Biochemist: The target is UPF0213 protein OB0043.

Target sequence: MDEQHYVYILRCRDQSLYTGYTNNLEHRLQMHETGKGAKYTRGRGPFEVLYVKKFINKSEAMQEEYRIKQLPRFEKLKLIEFQEQE

Starting minibinder sequence: GLEEITDEFLDMFWAAVDRMREMARQGATPEQLARYAEEQRARFARALPGGLRRLAASGGTPEELAALRSFVEFMMAALRGRAERLIRRILQ

Co-folded model of the target and the binder:
């Protein structure tokens, strides 16, 4: 059952935050670490996963990815810290 | 502007978090972690007035000044929270 959809935030080496979507989290993270993940993240490793949210369907995940991408860094930190409290 | 100044505080935040994690890995005591977290909170508090002055000098609005203050205070609380969670893991 590989029907999970993930929205995630990475912290890059330069402290920038990258928001992404995937239906295979482990594979996607490995792609980032090997420089095959995204143009933005190329050369910016190592990465830390700071936030992961799971969704039942792709449409909801894609909408949330878009919303999070538009947030100021302050608001992304709020999401990260809220999840960290758990 | 606001974004530049908040980026500087964000850099300070992650540096502090990374250091606390490293201290924990190296066997820091609960007292050492708590002391470090409070030292970092004091560092943020001392840096905030200068950040506000720089923002105001660059044309920052009252709303932006309030946002910067709120953001720094949020990070100060988050540093304490992260230290507390690390300490709980040590005491277990």
């Amino acid at each position: 059952m590989d029907e999970q959809h993930y929205v995630y935030i990475l912290r890059c080496r330069d402290q920038s935050l990258y928001t992404g979507y995937t239906n295979n989290l482990e594979h996607r993270l490995q792609m980032h670490e090997t420089g095959k993940g995204a143009k933005y993240t190329r050369g910016r490793g190592p990465f830390e996963v700071l936030y992961v949210k799971k969704f039942i369907n792709k449409s909801e995940a894609m909408q949330e990815e878009y919303r999070i991408k538009q947030l100021p860094r302050f608001e992304k930190l709020k999401l990260i810290e809220f999840q960290e409290q758990e | 502007g606001l974004e530049e100044i908040t980026d500087e505080f964000l850099d300070m935040f992650w540096a502090a978090v990374d250091r606390m994690r490293e201290m924990a890995r190296q066997g820091a005591t609960p007292e050492q972690l708590a002391r470090y977290a409070e030292e970092q909170r004091a560092r943020f508090a001392r840096a905030l007035p200068g950040g506000l002055r720089r923002l105001a000098a660059s044309g920052g609005t009252p709303e932006e000044l309030a946002a910067l203050r709120s953001f720094v205070e949020f990070m100060m609380a988050a540093l304490r929270g992260r230290a507390e969670r690390l300490i709980r893991r040590i005491l277990q």

All the structures and binding changes here are computational predictions, not measurements.

The first step combines L10K, W14A and S70V in the binder. L10 rests against target R73 and L77, W14 against target R11, L50 and L77, and S70 has no stable contact. Keep or toss, binding-wise?

Structural biologist: Toss; predicted binding is far worse, and the model cannot place the variant reliably. Adding a charge beside target L77 while removing the tryptophan ring probably spoils a hydrophobic patch, though the three effects can't be separated.

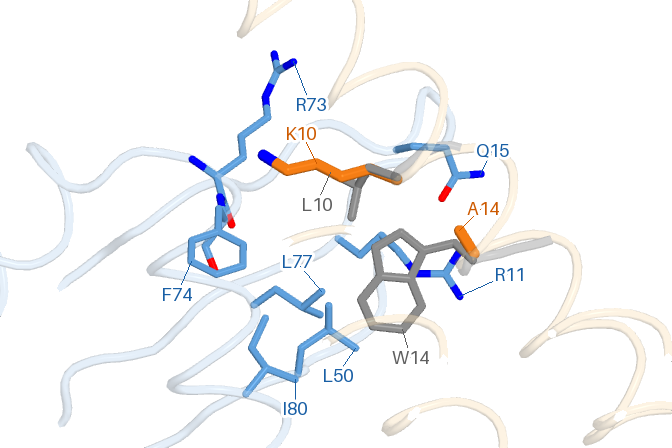
W14A and L10K laid onto the parent's pose, with old side chains gray, new ones orange, and target residues including R11, L50, R73 and L77 blue. Throughout, dashed lines are the polar contacts of just the one model drawn; the discussion ignores those that don't recur across predictions.

Biochemist: Binder R85 lies against target E84 and forms a salt bridge with it. Is R85H affinity-enhancing, affinity-reducing or neutral?

Structural biologist: Affinity-reducing in the prediction, so R85 stays. No dependable pose emerges, but histidine is shorter and mostly uncharged, which likely makes it a poorer partner for glutamate.

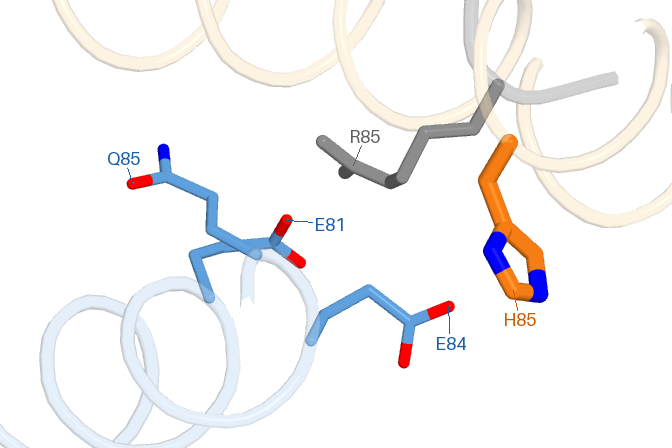
R85H beside target E81, E84 and Q85.

Biochemist: Binder D7 touches target R73 and pairs with its charge. Does D7N make this a better binder?

Structural biologist: No, predicted binding is about the same, and the parent sequence keeps D7. Asparagine loses the salt bridge but still touches target R73, suggesting that this charge pair adds little.

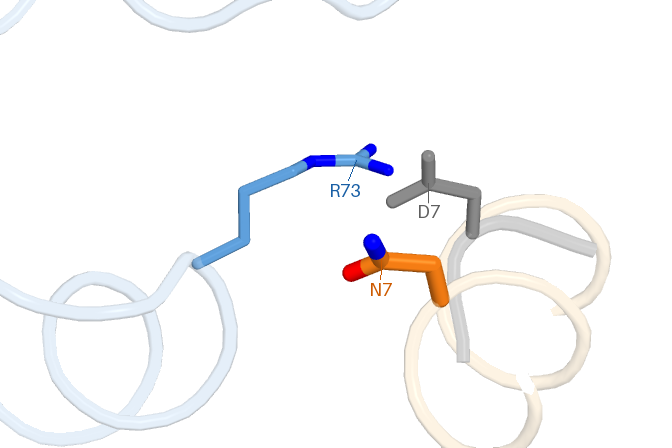
D7N next to target R73.

Biochemist: L10V shortens the leucine that meets target R73 and L77. Keep or toss?

Structural biologist: Keep; predicted binding improves, and this becomes the parent sequence. V10 touches target R73, L77 and now F74. Binder L2, E3 and F13 gain contacts with target F74, P72 and E81, respectively, while the binder's own F74 leaves target L77. A smaller side chain that is still hydrophobic may let the first helix settle closer.

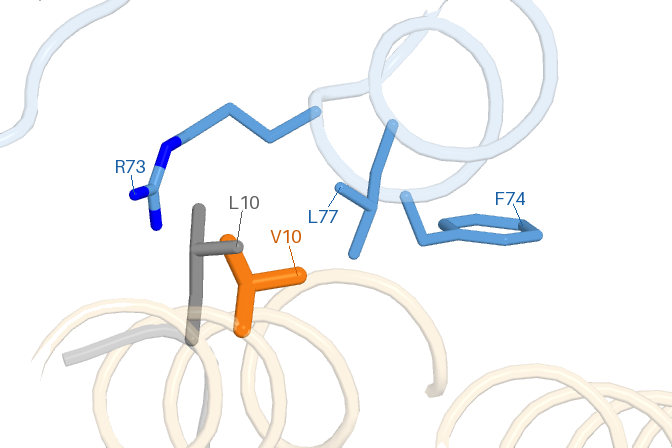
L10V among target R73, F74 and L77.

Biochemist: In this parent sequence, D11 forms a salt bridge with target R73. How would you classify D11Q?

Structural biologist: As affinity-reducing, by the model, so D11 stays. Glutamine hydrogen-bonds to the backbone of target D14 and touches target Q15. Binder W14 and R85 pick up target Q15 and Q85, but binder L2 and T6 lose target F74, and E3 loses target P72. The gains apparently don't repay those losses and the missing charge pair.

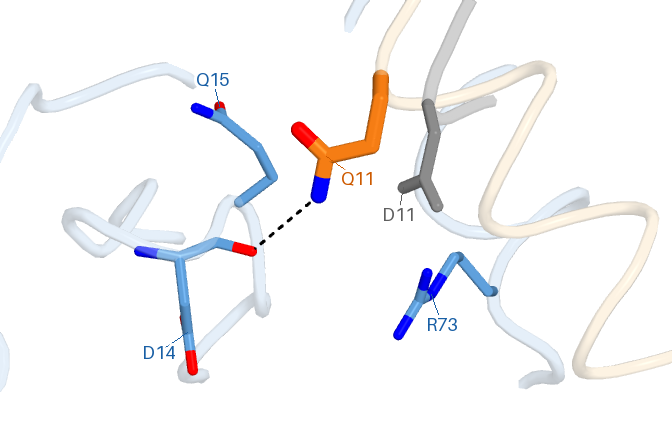
D11Q with target D14, Q15 and R73.

Biochemist: Binder L2 and T6 both touch target F74, while R82 lies along target E81 and E84, bridging to both. Do L2V, T6F and R82A together make a better binder?

Structural biologist: No, a far worse one is predicted. F6 still meets target F74, but V2 and A82 have no lasting contacts. Binder R85 gains a salt bridge to target E81. Taking arginine away from the glutamates is a plausible cost, though the other mutations may contribute.

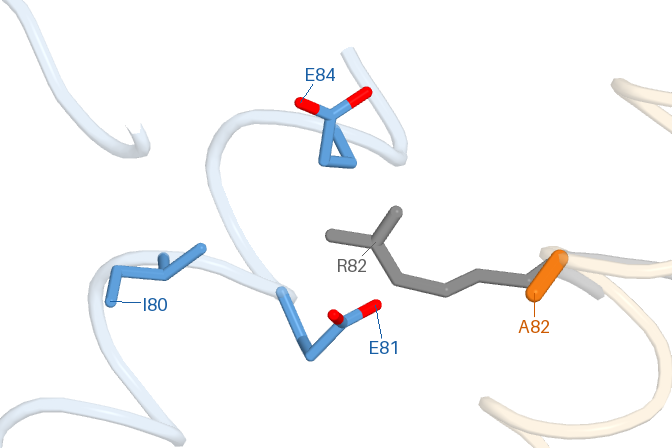
R82A facing target I80, E81 and E84.

Biochemist: Next come E3D, D7N and W14S. E3 touches target P72, D7 pairs with target R73, and W14 covers target R11, L50 and L77. Keep or toss?

Structural biologist: Toss; computed binding drops sharply, leaving no trustworthy pose. D7N alone is neutral in the starting sequence and E3D preserves the charge, so I suspect W14S most. Serine cannot replace a broad aromatic surface.

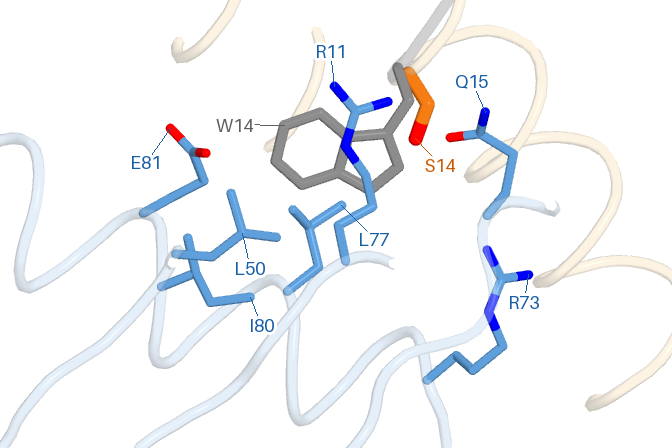
W14S laid onto the parent's pose, near target R11, L50, L77 and I80.

Biochemist: Binder D18 pairs with target R11, close to the like charge of target E48. Binder F74 sits against target K78, E81 and F82. Which class does D18Y with F74N fall into?

Structural biologist: Strongly affinity-reducing, as modelled. The pose is too uncertain to read new contacts. The variant gives up both a charge pair and a ring lying along the target helix, and either loss could matter.

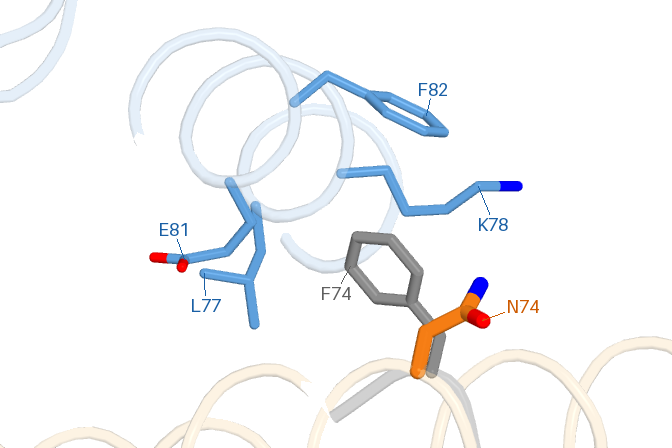
Binder F74N laid onto the parent's pose, with target L77, K78, E81 and F82.

Biochemist: D18L replaces that same partner of target R11, and F71L replaces a ring touching target F74, L77 and K78. Does the pair improve the binder?

Structural biologist: No, it is expected to bind worse. L18 touches target R11 without a salt bridge, and L71 retains only target F74. Binder W14 gains target I80, while V10 loses target L77. The missing charge pair may be responsible, but this step doesn't isolate it.

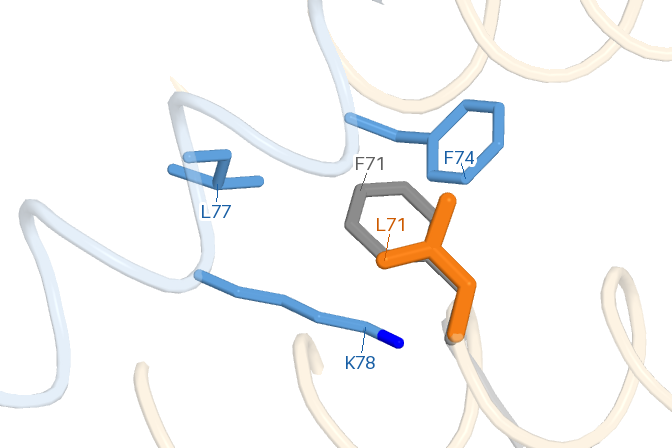
F71L beside target F74, L77 and K78.

Biochemist: R82K swaps the arginine that lies against target E81 and E84 and pairs with their charges. Keep or toss?

Structural biologist: Toss; modelled binding worsens. Lysine preserves the salt bridges but loses the packing. That suggests arginine's flat guanidinium group and longer reach matter here along with its charge.

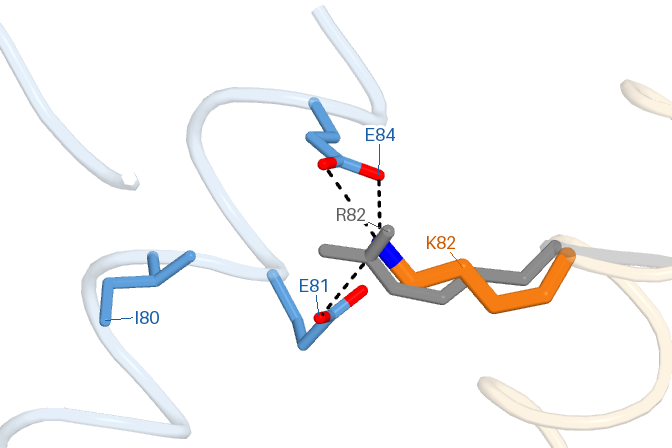
R82K with target I80, E81 and E84.

Biochemist: Binder T6 contacts target F74, and A77 has no regular partner on the target. How do you classify T6V plus A77S?

Structural biologist: Affinity-reducing, according to the prediction. V6 only grazes target F74, binder L2 and V10 lose that ring, and E3 loses target P72. S77 makes no stable contact either. The start of the first helix seems to loosen, though the contacts don't explain why.

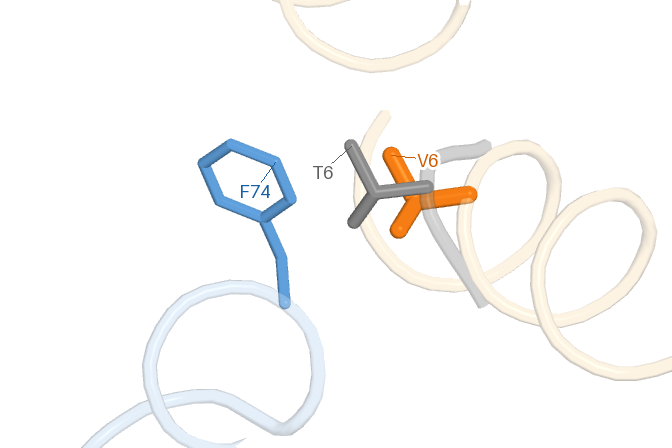
T6V near target F74.

Biochemist: Binder D7 pairs with target R73, and F13 leans on target L77 and E81. Do D7E and F13R give a better binder?

Structural biologist: No, a much worse one in the model, with no reliable placement. D7E preserves the charge, whereas F13R puts a charged group beside hydrophobic target L77. That makes F13R the likelier cause, without proving it.

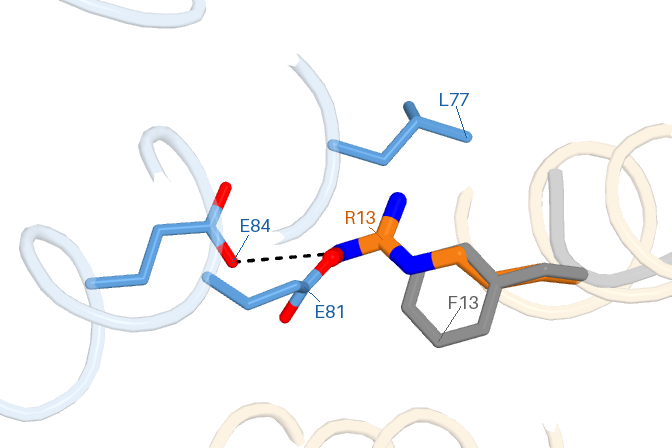
F13R beside target L77, E81 and E84.

Biochemist: Now take D11A, M75Q and A78E. D11 bridges to target R73, M75 touches target L77, and A78 touches target E81. Keep or toss?

Structural biologist: Toss; predicted binding is far weaker, and the binder shifts position. A11 has no stable contact, Q75 touches and hydrogen-bonds to target E81, and E78 meets target F82. Binder W14 gains target I80 and E81, and A67 gains target F74, but E3 loses target P72 and V10 loses target R73 and F74. Repulsion between the new glutamate and target E81 could add to the lost salt bridge and methionine packing.

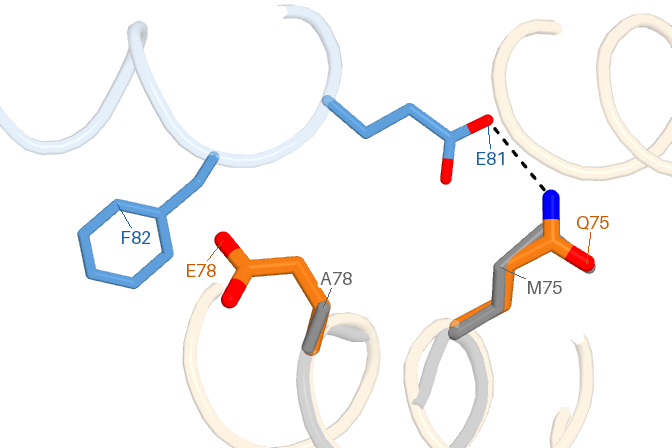
A78E and M75Q near target E81 and F82, with the old binder laid onto the new pose.

Biochemist: In the parent sequence, T6 touches target F74 and D7 pairs with target R73. How would you classify T6F with D7M?

Structural biologist: Strongly affinity-reducing in the calculation, with no dependable pose to explain it. Both variants carrying T6F fare far worse, so a bulky ring may fit poorly there, but neither isolates it.

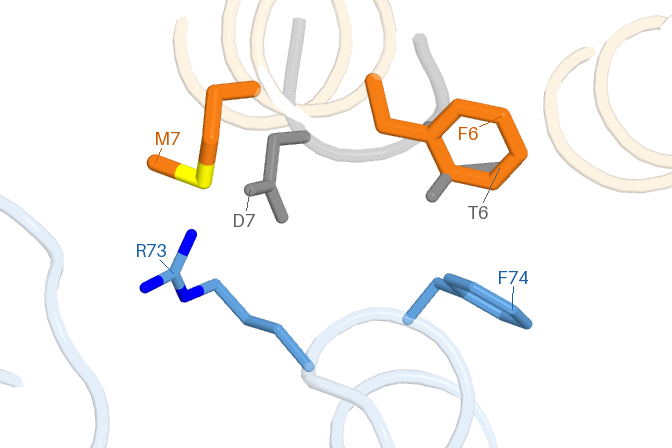
D7M and T6F beside target R73 and F74.

Biochemist: Does D11A alone, replacing just that aspartate's salt bridge to target R73, make a better binder?

Structural biologist: No, a worse one is predicted. Alanine finds no partner, binder E3 loses target P72, and V10 loses target F74 and L77. Since glutamine also fares worse, the aspartate probably helps hold this helix in place.

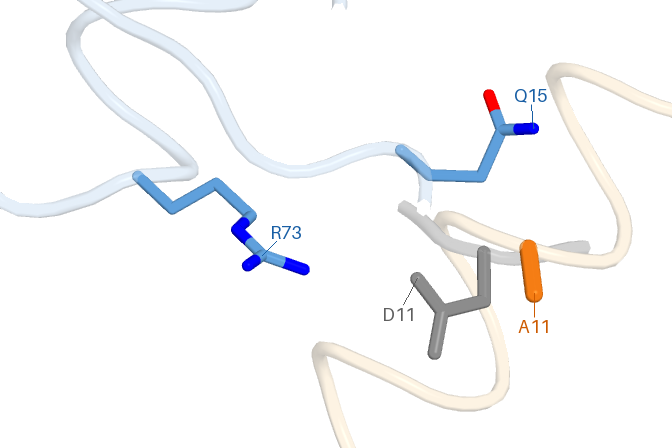
D11A with target Q15 and R73.

Biochemist: Binder A67 has no stable contact, while F71 meets target F74, L77 and K78. A67Y with F71M: keep or toss?

Structural biologist: Keep; computed binding improves, and both join the parent sequence. Y67 hydrogen-bonds to target E75, and M71 touches only target F74. Binder W14 gains target I80, and binder F74 gains target F74 and L77, although binder L2, E3 and T6 lose their contacts. The hydrogen bond may help, as may extra room for the binder's F74 ring.

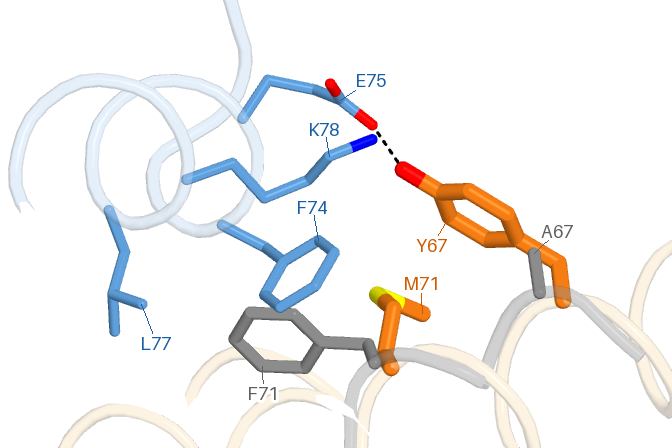
F71M and A67Y among target F74, E75, L77 and K78.

Biochemist: Binder R21 pairs with target E48 near the like charge of target R11, M71 touches target F74, and A78 touches target E81. How do you classify R21K, M71A and A78S together?

Structural biologist: Affinity-enhancing, as modelled, so all three carry forward. Each new residue keeps its predecessor's partners. Binder T6 and Y67 gain target F74, and D7 trades its salt bridge to target R73 for packing. Shrinking position 71 may let its neighbours close around target F74, but no single mutation can take the credit.

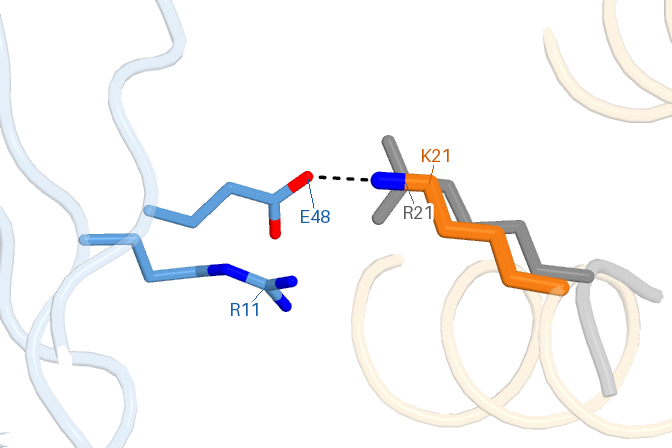
R21K near target R11 and E48.

Biochemist: Binder E3 only brushes target P72, D18 pairs with target R11 near target E48, and A71 touches target F74. Do E3F, D18A and A71I make a better binder?

Structural biologist: No, it is expected to bind worse. F3 rests on target P72, I71 keeps target F74, and K21 now lies against target E48. But A18 scarcely reaches target R11 and Q15, and binder T6 and Y67 lose target F74. The missing salt bridge or the added bulk at 71 could be responsible.

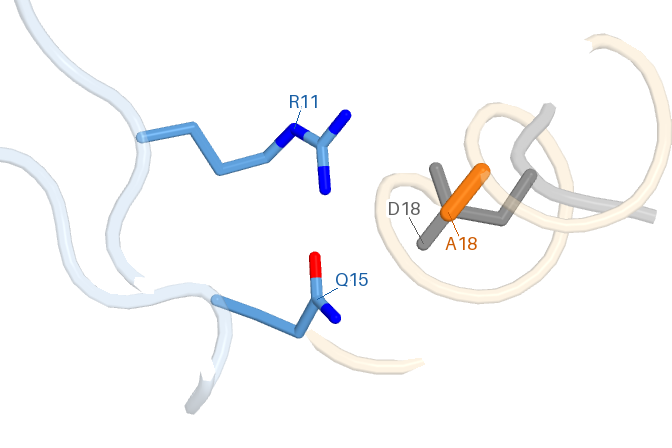
D18A beside target R11 and Q15.

Biochemist: Which sequence ranks highest overall?

Structural biologist: The one carrying L10V, R21K, A67Y, F71A and A78S relative to the start. Its predicted binding is far better, and its interface is modelled with confidence.

Final minibinder sequence: GLEEITDEFVDMFWAAVDRMKEMARQGATPEQLARYAEEQRARFARALPGGLRRLAASGGTPEELAYLRSAVEFMMASLRGRAERLIRRILQ

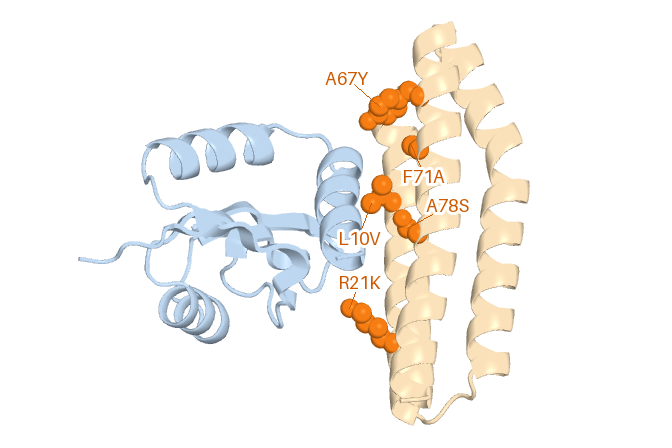
The whole final complex, with the target pale blue, the binder pale orange, and side chains that differ from the start as orange spheres.

Biochemist: So what does this target want from a binder?

Structural biologist: The predictions favor hydrophobic cover over target F74 and L77 and their neighbours. The binder supplies it with a compact valine at 10, aromatic rings at 13, 14 and 74, and methionine at 75. Around that patch they favor complementary charges: binder D11 for target R73, D18 for target R11, a positive residue at 21 for target E48, and arginines at 82 and 85 for target E81 and E84. Tyrosine at 67, reaching target F74 and E75, and small residues at 71 and 78 also do well, though only combined mutations support them.

The predictions argue against removing the charge at binder position 11, or using lysine at 82 or histidine at 85. Less directly, they discourage positive charges at 10 and 13, losing the rings at 14 and 74, a bulky ring at 6, uncharged residues at 18, and glutamate at 78.